The target is a YjcQ family protein from Romboutsia.

Target sequence: MNDIKIKILDKLNFGLNVTYKTSGIERSLFNSIVKELAEDGYVKFTPETNEMFKDDVNNVRITSKGKEFIENYKK

Starting nanobody (VHH), numbered sequentially along the chain: EVQLVESGGGLVQPGGSLRLSCAASGRTSRINLMGWFRQAPGQEREFVALIDRSGRYTDYSDSAKGRFTISRDNAKNTVYLQMNSLKPEDTGVYFCAANLELGDGELYWGQGTQVTVSS

The predicted pose of the binder on its target:
């Protein structure tokens, strides 16, 4: 688990809204990382409906599995 | 059943420093993330900083980076916010927040401590 993923999960677990703008992460990298976390079941997101921005992820939120993972990872 | 009590707020001139403390009591063994938020009059509460249980992972808002440092003393169940180079826009009520390990995502909040930066 890299530092970027840890920071995203920590912010989400603290109830914060996380976007590529608020995280300071390049847009395509942010979208890719969130999709990786979602594939592992750690987060959910709402896909962008505007076709111009269709690769974007919205409303990123942590799952129960994600909370258990990040809390156990840091032990 | 976690209680958080902030202290260390006050009136300070621009460029000055303050150190906020947040002491936790109650069922502190389940406390996981801790952090600070602030609220200026007429504005929404905004994130300032967070720190994890180990003290190793921290994050800051853009406005706090480089000026504020969050730290944690687990023996005292206390989190600190060292605020340097204070500006008038840092004025507000500073709230300590914590979540619980394996909780439902609820944050516990302190009552807040007033920070006023004015000449």
């Amino acid at each position: 688990m890299n530092d970027i993923k840890i920071k995203i999960l920590d912010k989400l677990n603290f109830g914060l809204n996380v976007t590529y703008k608020t995280s300071g992460i390049e847009r395509s990298l942010f979208n890719s990382i969130v999709k990786e976390l979602a594939e592992d079941g750690y987060v959910k997101f709402t896909p962008e409906t505007n076709e111009m921005f269709k690769d974007d992820v919205n409303n990123v939120r942590i799952t129960s599995k994600g909370k258990e993972f990040i809390e156990n990872y840091k032990k | 059943e976690v209680q958080l009590v902030e202290s260390g707020g006050g009136l300070v001139q621009p460029g000055g420093s303050l150190r906020l403390s947040c002491a936790a009591s109650g069922r502190t063994s389940r406390i996981n993330l801790m952090g600070w938020f602030r609220q200026a009059p007429g504005q929404e509460r905004e994130f300032v900083a967070l720190i994890d249980r180990s003290g190793r992972y921290t994050d800051y808002s853009d406005s706090a980076k480089g000026r504020f440092t969050i730290s944690r003393d687990n023996a005292k169940n206390t989190v600190y916010l060292q605020m340097n180079s204070l500006k008038p826009e840092d004025t507000g009520v500073y709230f300590c927040a914590a979540n619980l390990e394996l909780g439902d995502g609820e944050l516990y909040w302190g009552q807040g401590t007033q920070v006023t930066v004015s000449s």

All structures and outcomes here are computed, so statements about binding describe the quality of a predicted interface and have not been tested by experiment.

The first mutant makes two edits to the starting nanobody, G35V and L102G. Gly35 in CDR1 only grazes target Phe14, whereas Leu102 in CDR3 rests against target Glu68 and Glu71 and hydrogen-bonds to Glu71 through its backbone. The pair is expected to hurt, so the starting sequence remains the working design. The mutant cannot be placed on the target with confidence, which leaves its contacts unknown. Valine may crowd Phe14, but its effect cannot be separated from the loss of the leucine side chain.

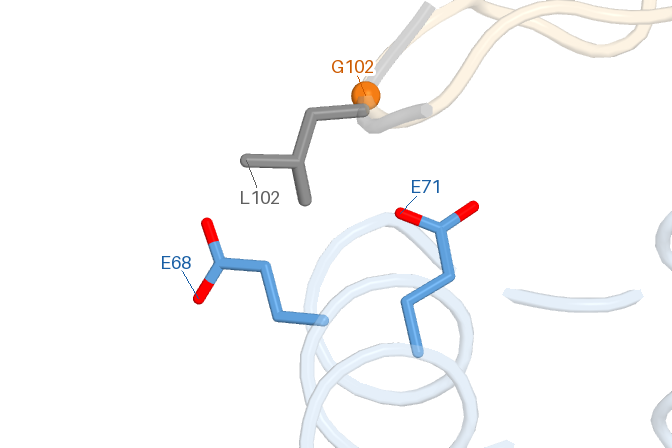
L102G is overlaid on the earlier pose beside target Glu68 and Glu71, with the old side chain in gray, the new residue in orange and target residues in blue. The close-ups each come from a single predicted structure, whose polar contacts are dashed; the text goes by what most predictions agree on, which may be fewer bonds.

T58I changes a CDR2 threonine that makes marginal contact with target Lys7. This edit is expected to hurt and is dropped. No reliable binding geometry emerges, and so faint an original contact does not explain the result.

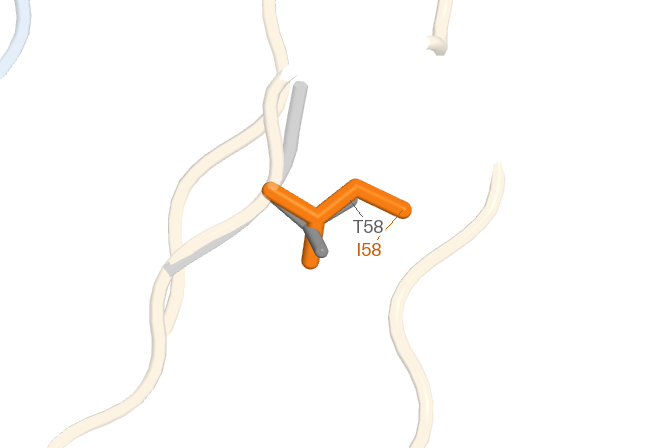
T58I is overlaid on the earlier pose, with no target residue near enough to draw.

L33N replaces the CDR1 leucine that lies against target Asp10, Asn13 and Phe14. The substitution is expected to hurt, and the working design keeps Leu33. The new complex is too uncertain to read. Asparagine plausibly gives up nonpolar contact with the Phe14 ring while being too short to make good hydrogen bonds in return.

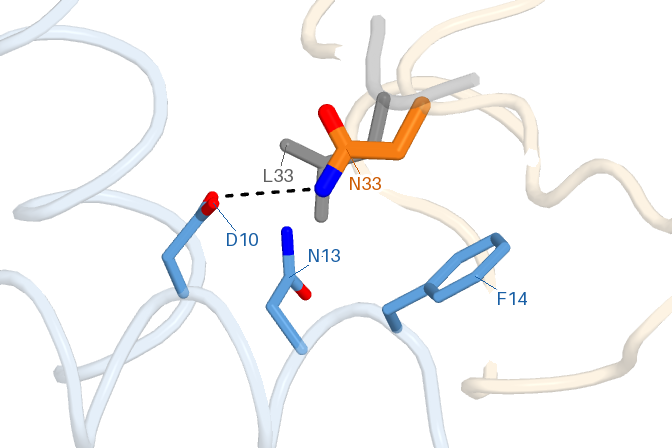
L33N is shown with target Asp10, Asn13 and Phe14.

A97H and A98I enlarge two alanines at the start of CDR3, each just within reach of target Phe14. Together they are expected to hurt, and neither is kept. Their contacts are unresolved, although larger side chains at the base of the loop could disturb its shape or obstruct the approach of Phe14.

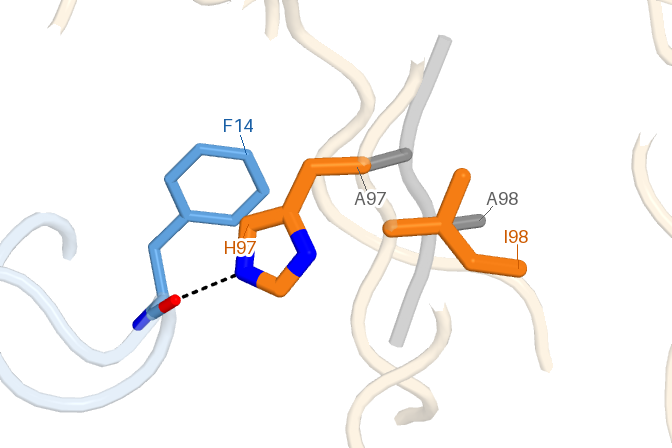
A97H and A98I appear beside target Phe14.

The next mutant combines G35K with D59N. Binder Gly35 skims target Phe14, and Asp59 in CDR2 lies against target Lys11 and forms a salt bridge with it. Relative to the working design, the combination is expected to hurt. It yields no dependable pose, and either edit could be responsible: asparagine removes the charge that pairs with Lys11, while lysine brings a long, charged side chain toward an aromatic ring.

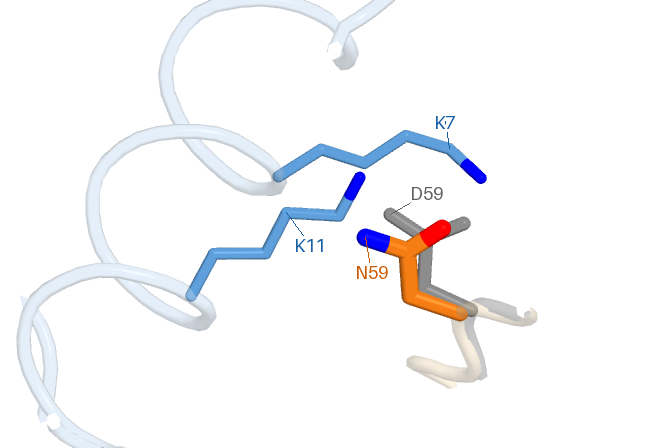
D59N is superposed on the earlier pose near target Lys7 and Lys11.

E101L and L102F alter neighboring CDR3 residues. Glu101 lightly contacts target Glu71 and Lys75, and Leu102 sits against target Glu68 and Glu71. These edits are expected to hurt and are set aside. The binder's placement is uncertain, but a rigid phenyl ring at position 102 might keep the loop backbone from its hydrogen bond to Glu71.

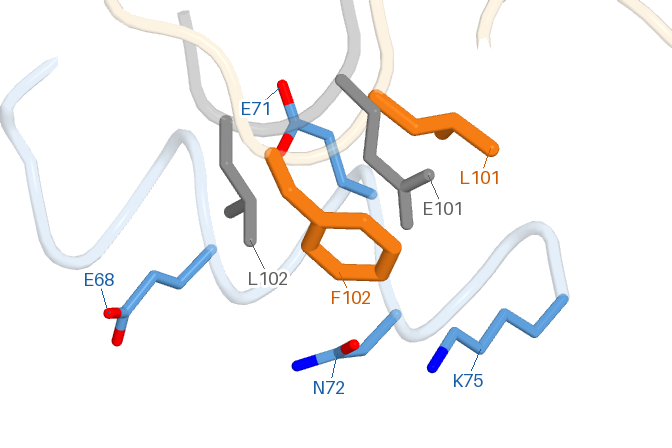
L102F and E101L are shown among target Glu68, Glu71, Asn72 and Lys75.

N99Y and E101S also fall in CDR3. Asn99 hydrogen-bonds to the backbone of target Asn13, while Glu101 is at the fringe of target Glu71 and Lys75. Changing both is expected to hurt, leaving the working design as it is. No trustworthy contacts can be assigned. Tyrosine probably cannot reproduce the hydrogen bond of the compact asparagine amide, though the serine may contribute too.

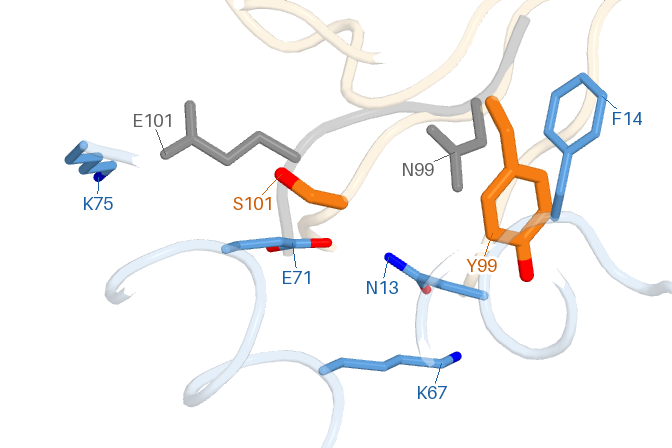
N99Y and E101S are overlaid on the earlier pose with target Asn13, Phe14, Lys67, Glu71 and Lys75.

E101D shortens the same glutamate near target Glu71 and Lys75, and G105R replaces a CDR3 glycine that brushes target Lys67. The two are expected to hurt and are discarded. Without a clear pose, one can only suggest that arginine is repelled by Lys67 or that the loop depends on the flexibility of glycine.

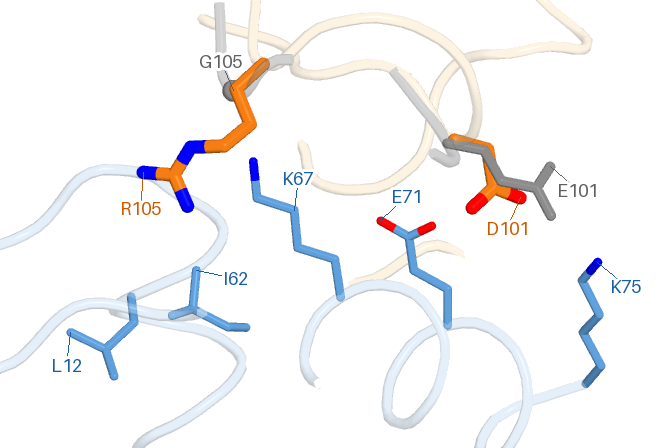
E101D and G105R are superposed on the earlier pose with target Leu12, Ile62, Lys67, Glu71 and Lys75.

L33F and L102R exchange two binder leucines, the first in contact with target Asp10, Asn13 and Phe14 and the second with target Glu68 and Glu71. This pairing is expected to hurt, so both leucines stay. Arginine would seem to complement the glutamates, yet no convincing complex results. Added bulk at either position may outweigh any attraction between the charges.

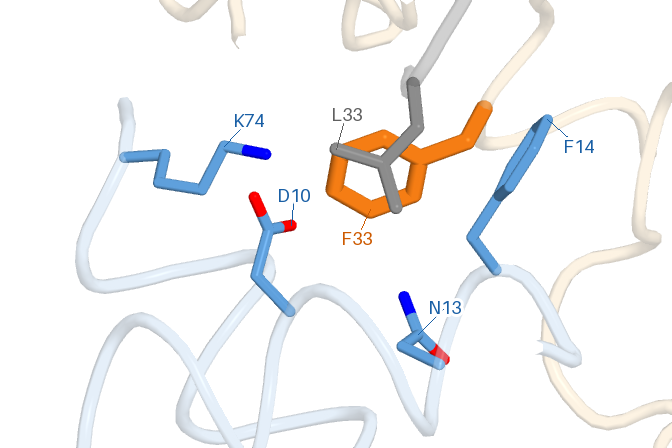
L33F appears with target Asp10, Asn13, Phe14 and Lys74.

G35F and A97Y place aromatic rings at two binder positions whose small residues scarcely reach target Phe14. The rings are expected to hurt and are not retained. Their arrangement cannot be established, but they may fill the space that Phe14 itself needs to occupy.

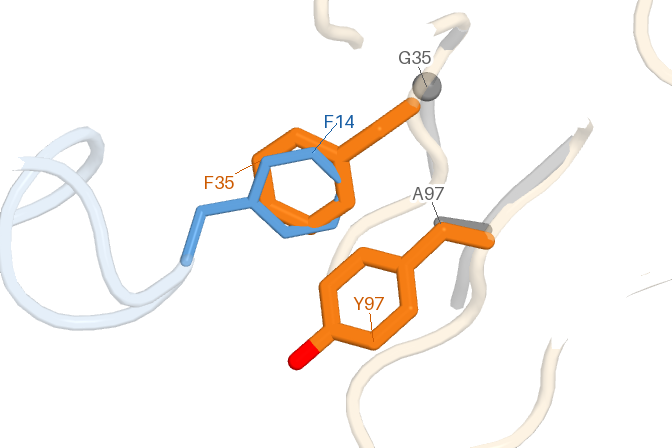
G35F and A97Y are overlaid on the earlier pose around target Phe14.

D59E lengthens the binder aspartate that pairs with target Lys11, and G103E adds an acid in CDR3 where glycine has only slight contact with target Lys67. Although both put glutamate near a lysine, they are expected to hurt and are dropped. The pose is unreliable. The longer acid may fit the Lys11 salt bridge less well, or losing Gly103 may strain the loop.

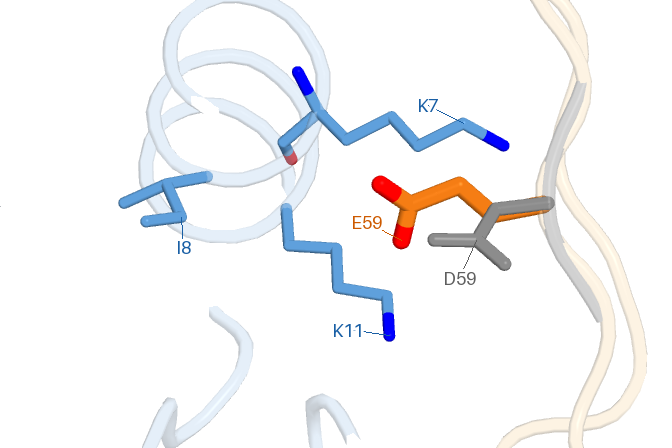
D59E is superposed on the earlier pose beside target Lys7, Ile8 and Lys11.

D59P and L102V replace the salt-bridge partner of target Lys11 and the leucine that leans on target Glu68 and Glu71. The working design is unchanged, because these edits are expected to hurt. New contacts cannot be read with confidence. Proline removes both a charge and a backbone hydrogen-bond donor, which offers a possible reason, although the effect of valine is not isolated.

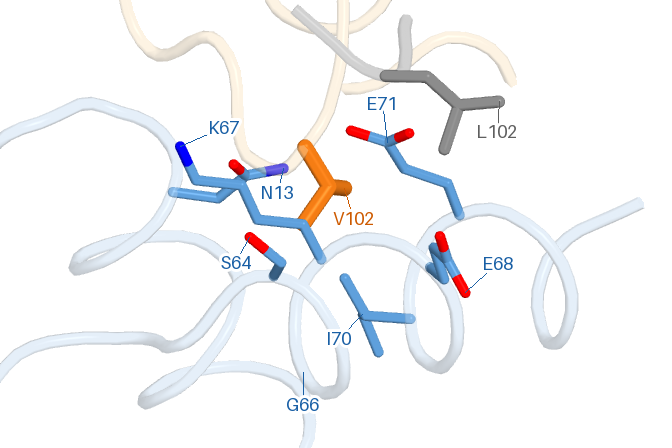
L102V is overlaid on the earlier pose amid target residues including Asn13, Lys67, Glu68, Ile70 and Glu71.

G35A adds a methyl group where binder Gly35 grazes target Phe14, and Y57W enlarges the CDR2 tyrosine that rests on target Ile6 and Lys74. Both are conservative changes, but together they are expected to hurt and are not carried forward. The mutant has no well-defined placement. Even alanine may be too large at position 35, or the broader indole may fit poorly between Ile6 and Lys74.

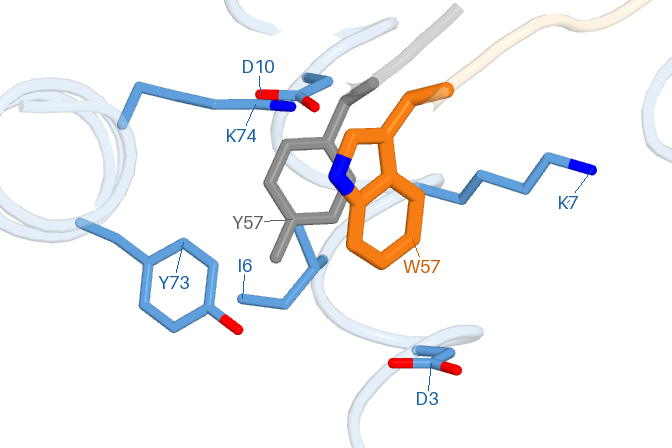
Y57W is shown with target Asp3, Ile6, Lys7, Asp10, Tyr73 and Lys74.

L33Q and L102G replace binder Leu33, which contacts target Asp10, Asn13 and Phe14, and binder Leu102, which contacts target Glu68 and Glu71. The combination is expected to help, and this mutant becomes the working design. Gln33 still lies against Asn13 and Phe14, and it adds hydrogen bonds to Asn13 and to the backbone of Asp10 and Phe14. Gly102 gives up the leucine's packing but keeps the backbone hydrogen bond to Glu71, while binder Asn32 loses its own bond to that residue.

Glutamine is one methylene longer than asparagine, so it may reach polar partners that were unavailable in L33N. Its hydrogen bonds are a plausible source of the gain, but neither edit is tested alone. L102G also appears in the unfavorable pair with G35V, showing that one edit can be part of opposite outcomes depending on its companion.

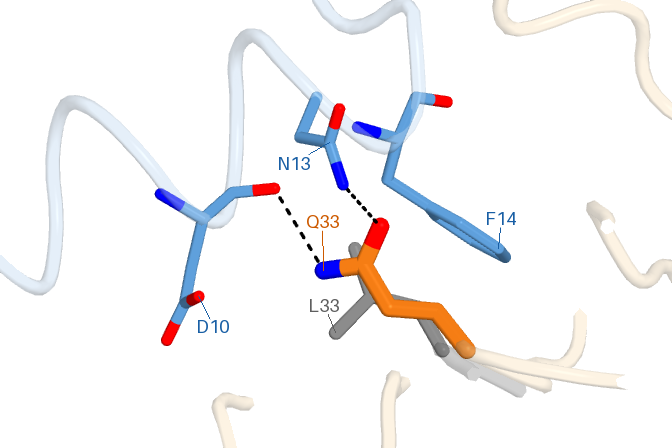
L33Q appears beside target Asp10, Asn13 and Phe14.

L50F and E101L are made on this new background. Here Leu50 in CDR2 touches target Phe14, and binder Glu101 forms a salt bridge with target Lys75 while lying close to the like charge of target Glu71. These edits are expected to help, and both join the working design. Phe50 spreads across target Asp10, Lys11, Phe14 and Leu16, and Leu101 settles against Glu71.

The larger ring probably fills the space beside Phe14 more completely. Leucine sacrifices the salt bridge but may compensate by relieving repulsion between the two acids. The share due to each edit is unknown, and the earlier result for E101L could reflect either the accompanying L102F or the different background.

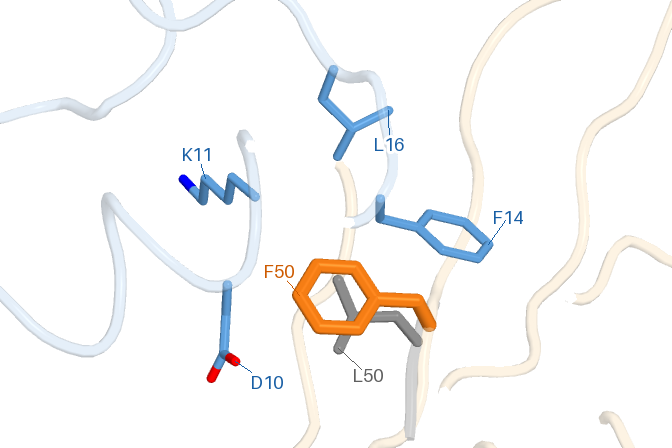
L50F is shown with target Asp10, Lys11, Phe14 and Leu16.

Y57R replaces the CDR2 tyrosine, which in the working design rests on target Lys74. This single edit is expected to help greatly and is kept. Arg57 forms a salt bridge with target Asp10, lies along target Ile6 and Lys75, and hydrogen-bonds to the Lys75 backbone. Nearby, binder Arg53 and Arg56 gain hydrogen bonds to the backbone of target Glu71 and Lys74, respectively, while binder Asp52 loses both its packing and its salt bridge with Lys74.

Arginine probably suits this site because its long aliphatic stem can pack while its charged tip reaches an acid that neither tyrosine nor tryptophan can neutralize. That pairing and the new backbone bonds appear to outweigh the lost Asp52 contacts.

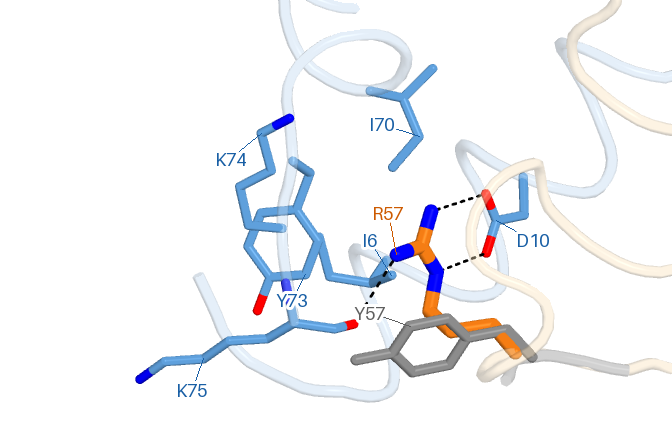
Y57R appears among target Ile6, Asp10, Ile70, Tyr73, Lys74 and Lys75.

The best design overall carries L33Q, L50F, Y57R, E101L and L102G. Its interface is modelled with confidence and is predicted to be far better than that of the starting nanobody.

Final sequence: EVQLVESGGGLVQPGGSLRLSCAASGRTSRINQMGWFRQAPGQEREFVAFIDRSGRRTDYSDSAKGRFTISRDNAKNTVYLQMNSLKPEDTGVYFCAANLLGGDGELYWGQGTQVTVSS

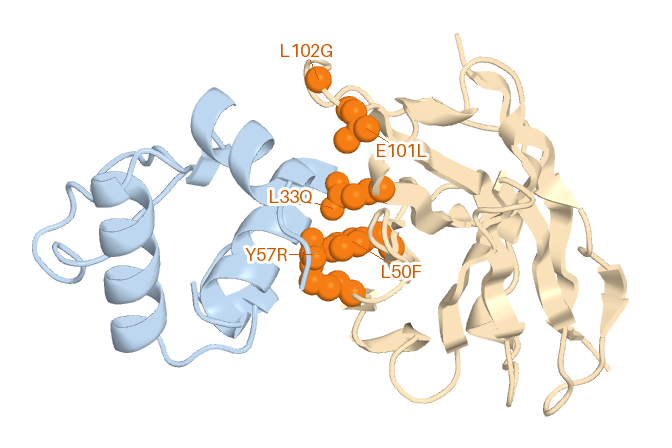
The whole final complex is shown with the target in pale blue, the binder in pale orange and the side chains that differ from the start as orange spheres.

The predictions favor a binder that surrounds target Phe14 and Leu16 with nonpolar side chains. Binder Phe37, Phe47 and Phe50 contact both residues, and Leu107 adds to the cover of Phe14. Beside this patch, amides supply hydrogen bonds: Gln33 reaches target Asn13 and the neighboring backbone, and Asn99 holds the Asn13 backbone. Complementary charges are favored at binder position 57, where arginine pairs with target Asp10 and gives the clearest gain from a single edit, and at position 59, where aspartate pairs with target Lys11. Toward the target's C terminus, binder Arg53, Arg56 and Arg57 bond to the backbone, while an uncharged Leu101 and the backbone of Gly102 meet target Glu71.

The predictions disfavor asparagine at binder position 33 and isoleucine at 58, each tested alone. With less certainty, because the edits come in pairs, they also argue against enlarging Gly35, Ala97 or Ala98 near target Phe14, replacing Asp59 or Asn99, putting phenylalanine or arginine at 102, and exchanging Gly103 or Gly105 for charged residues.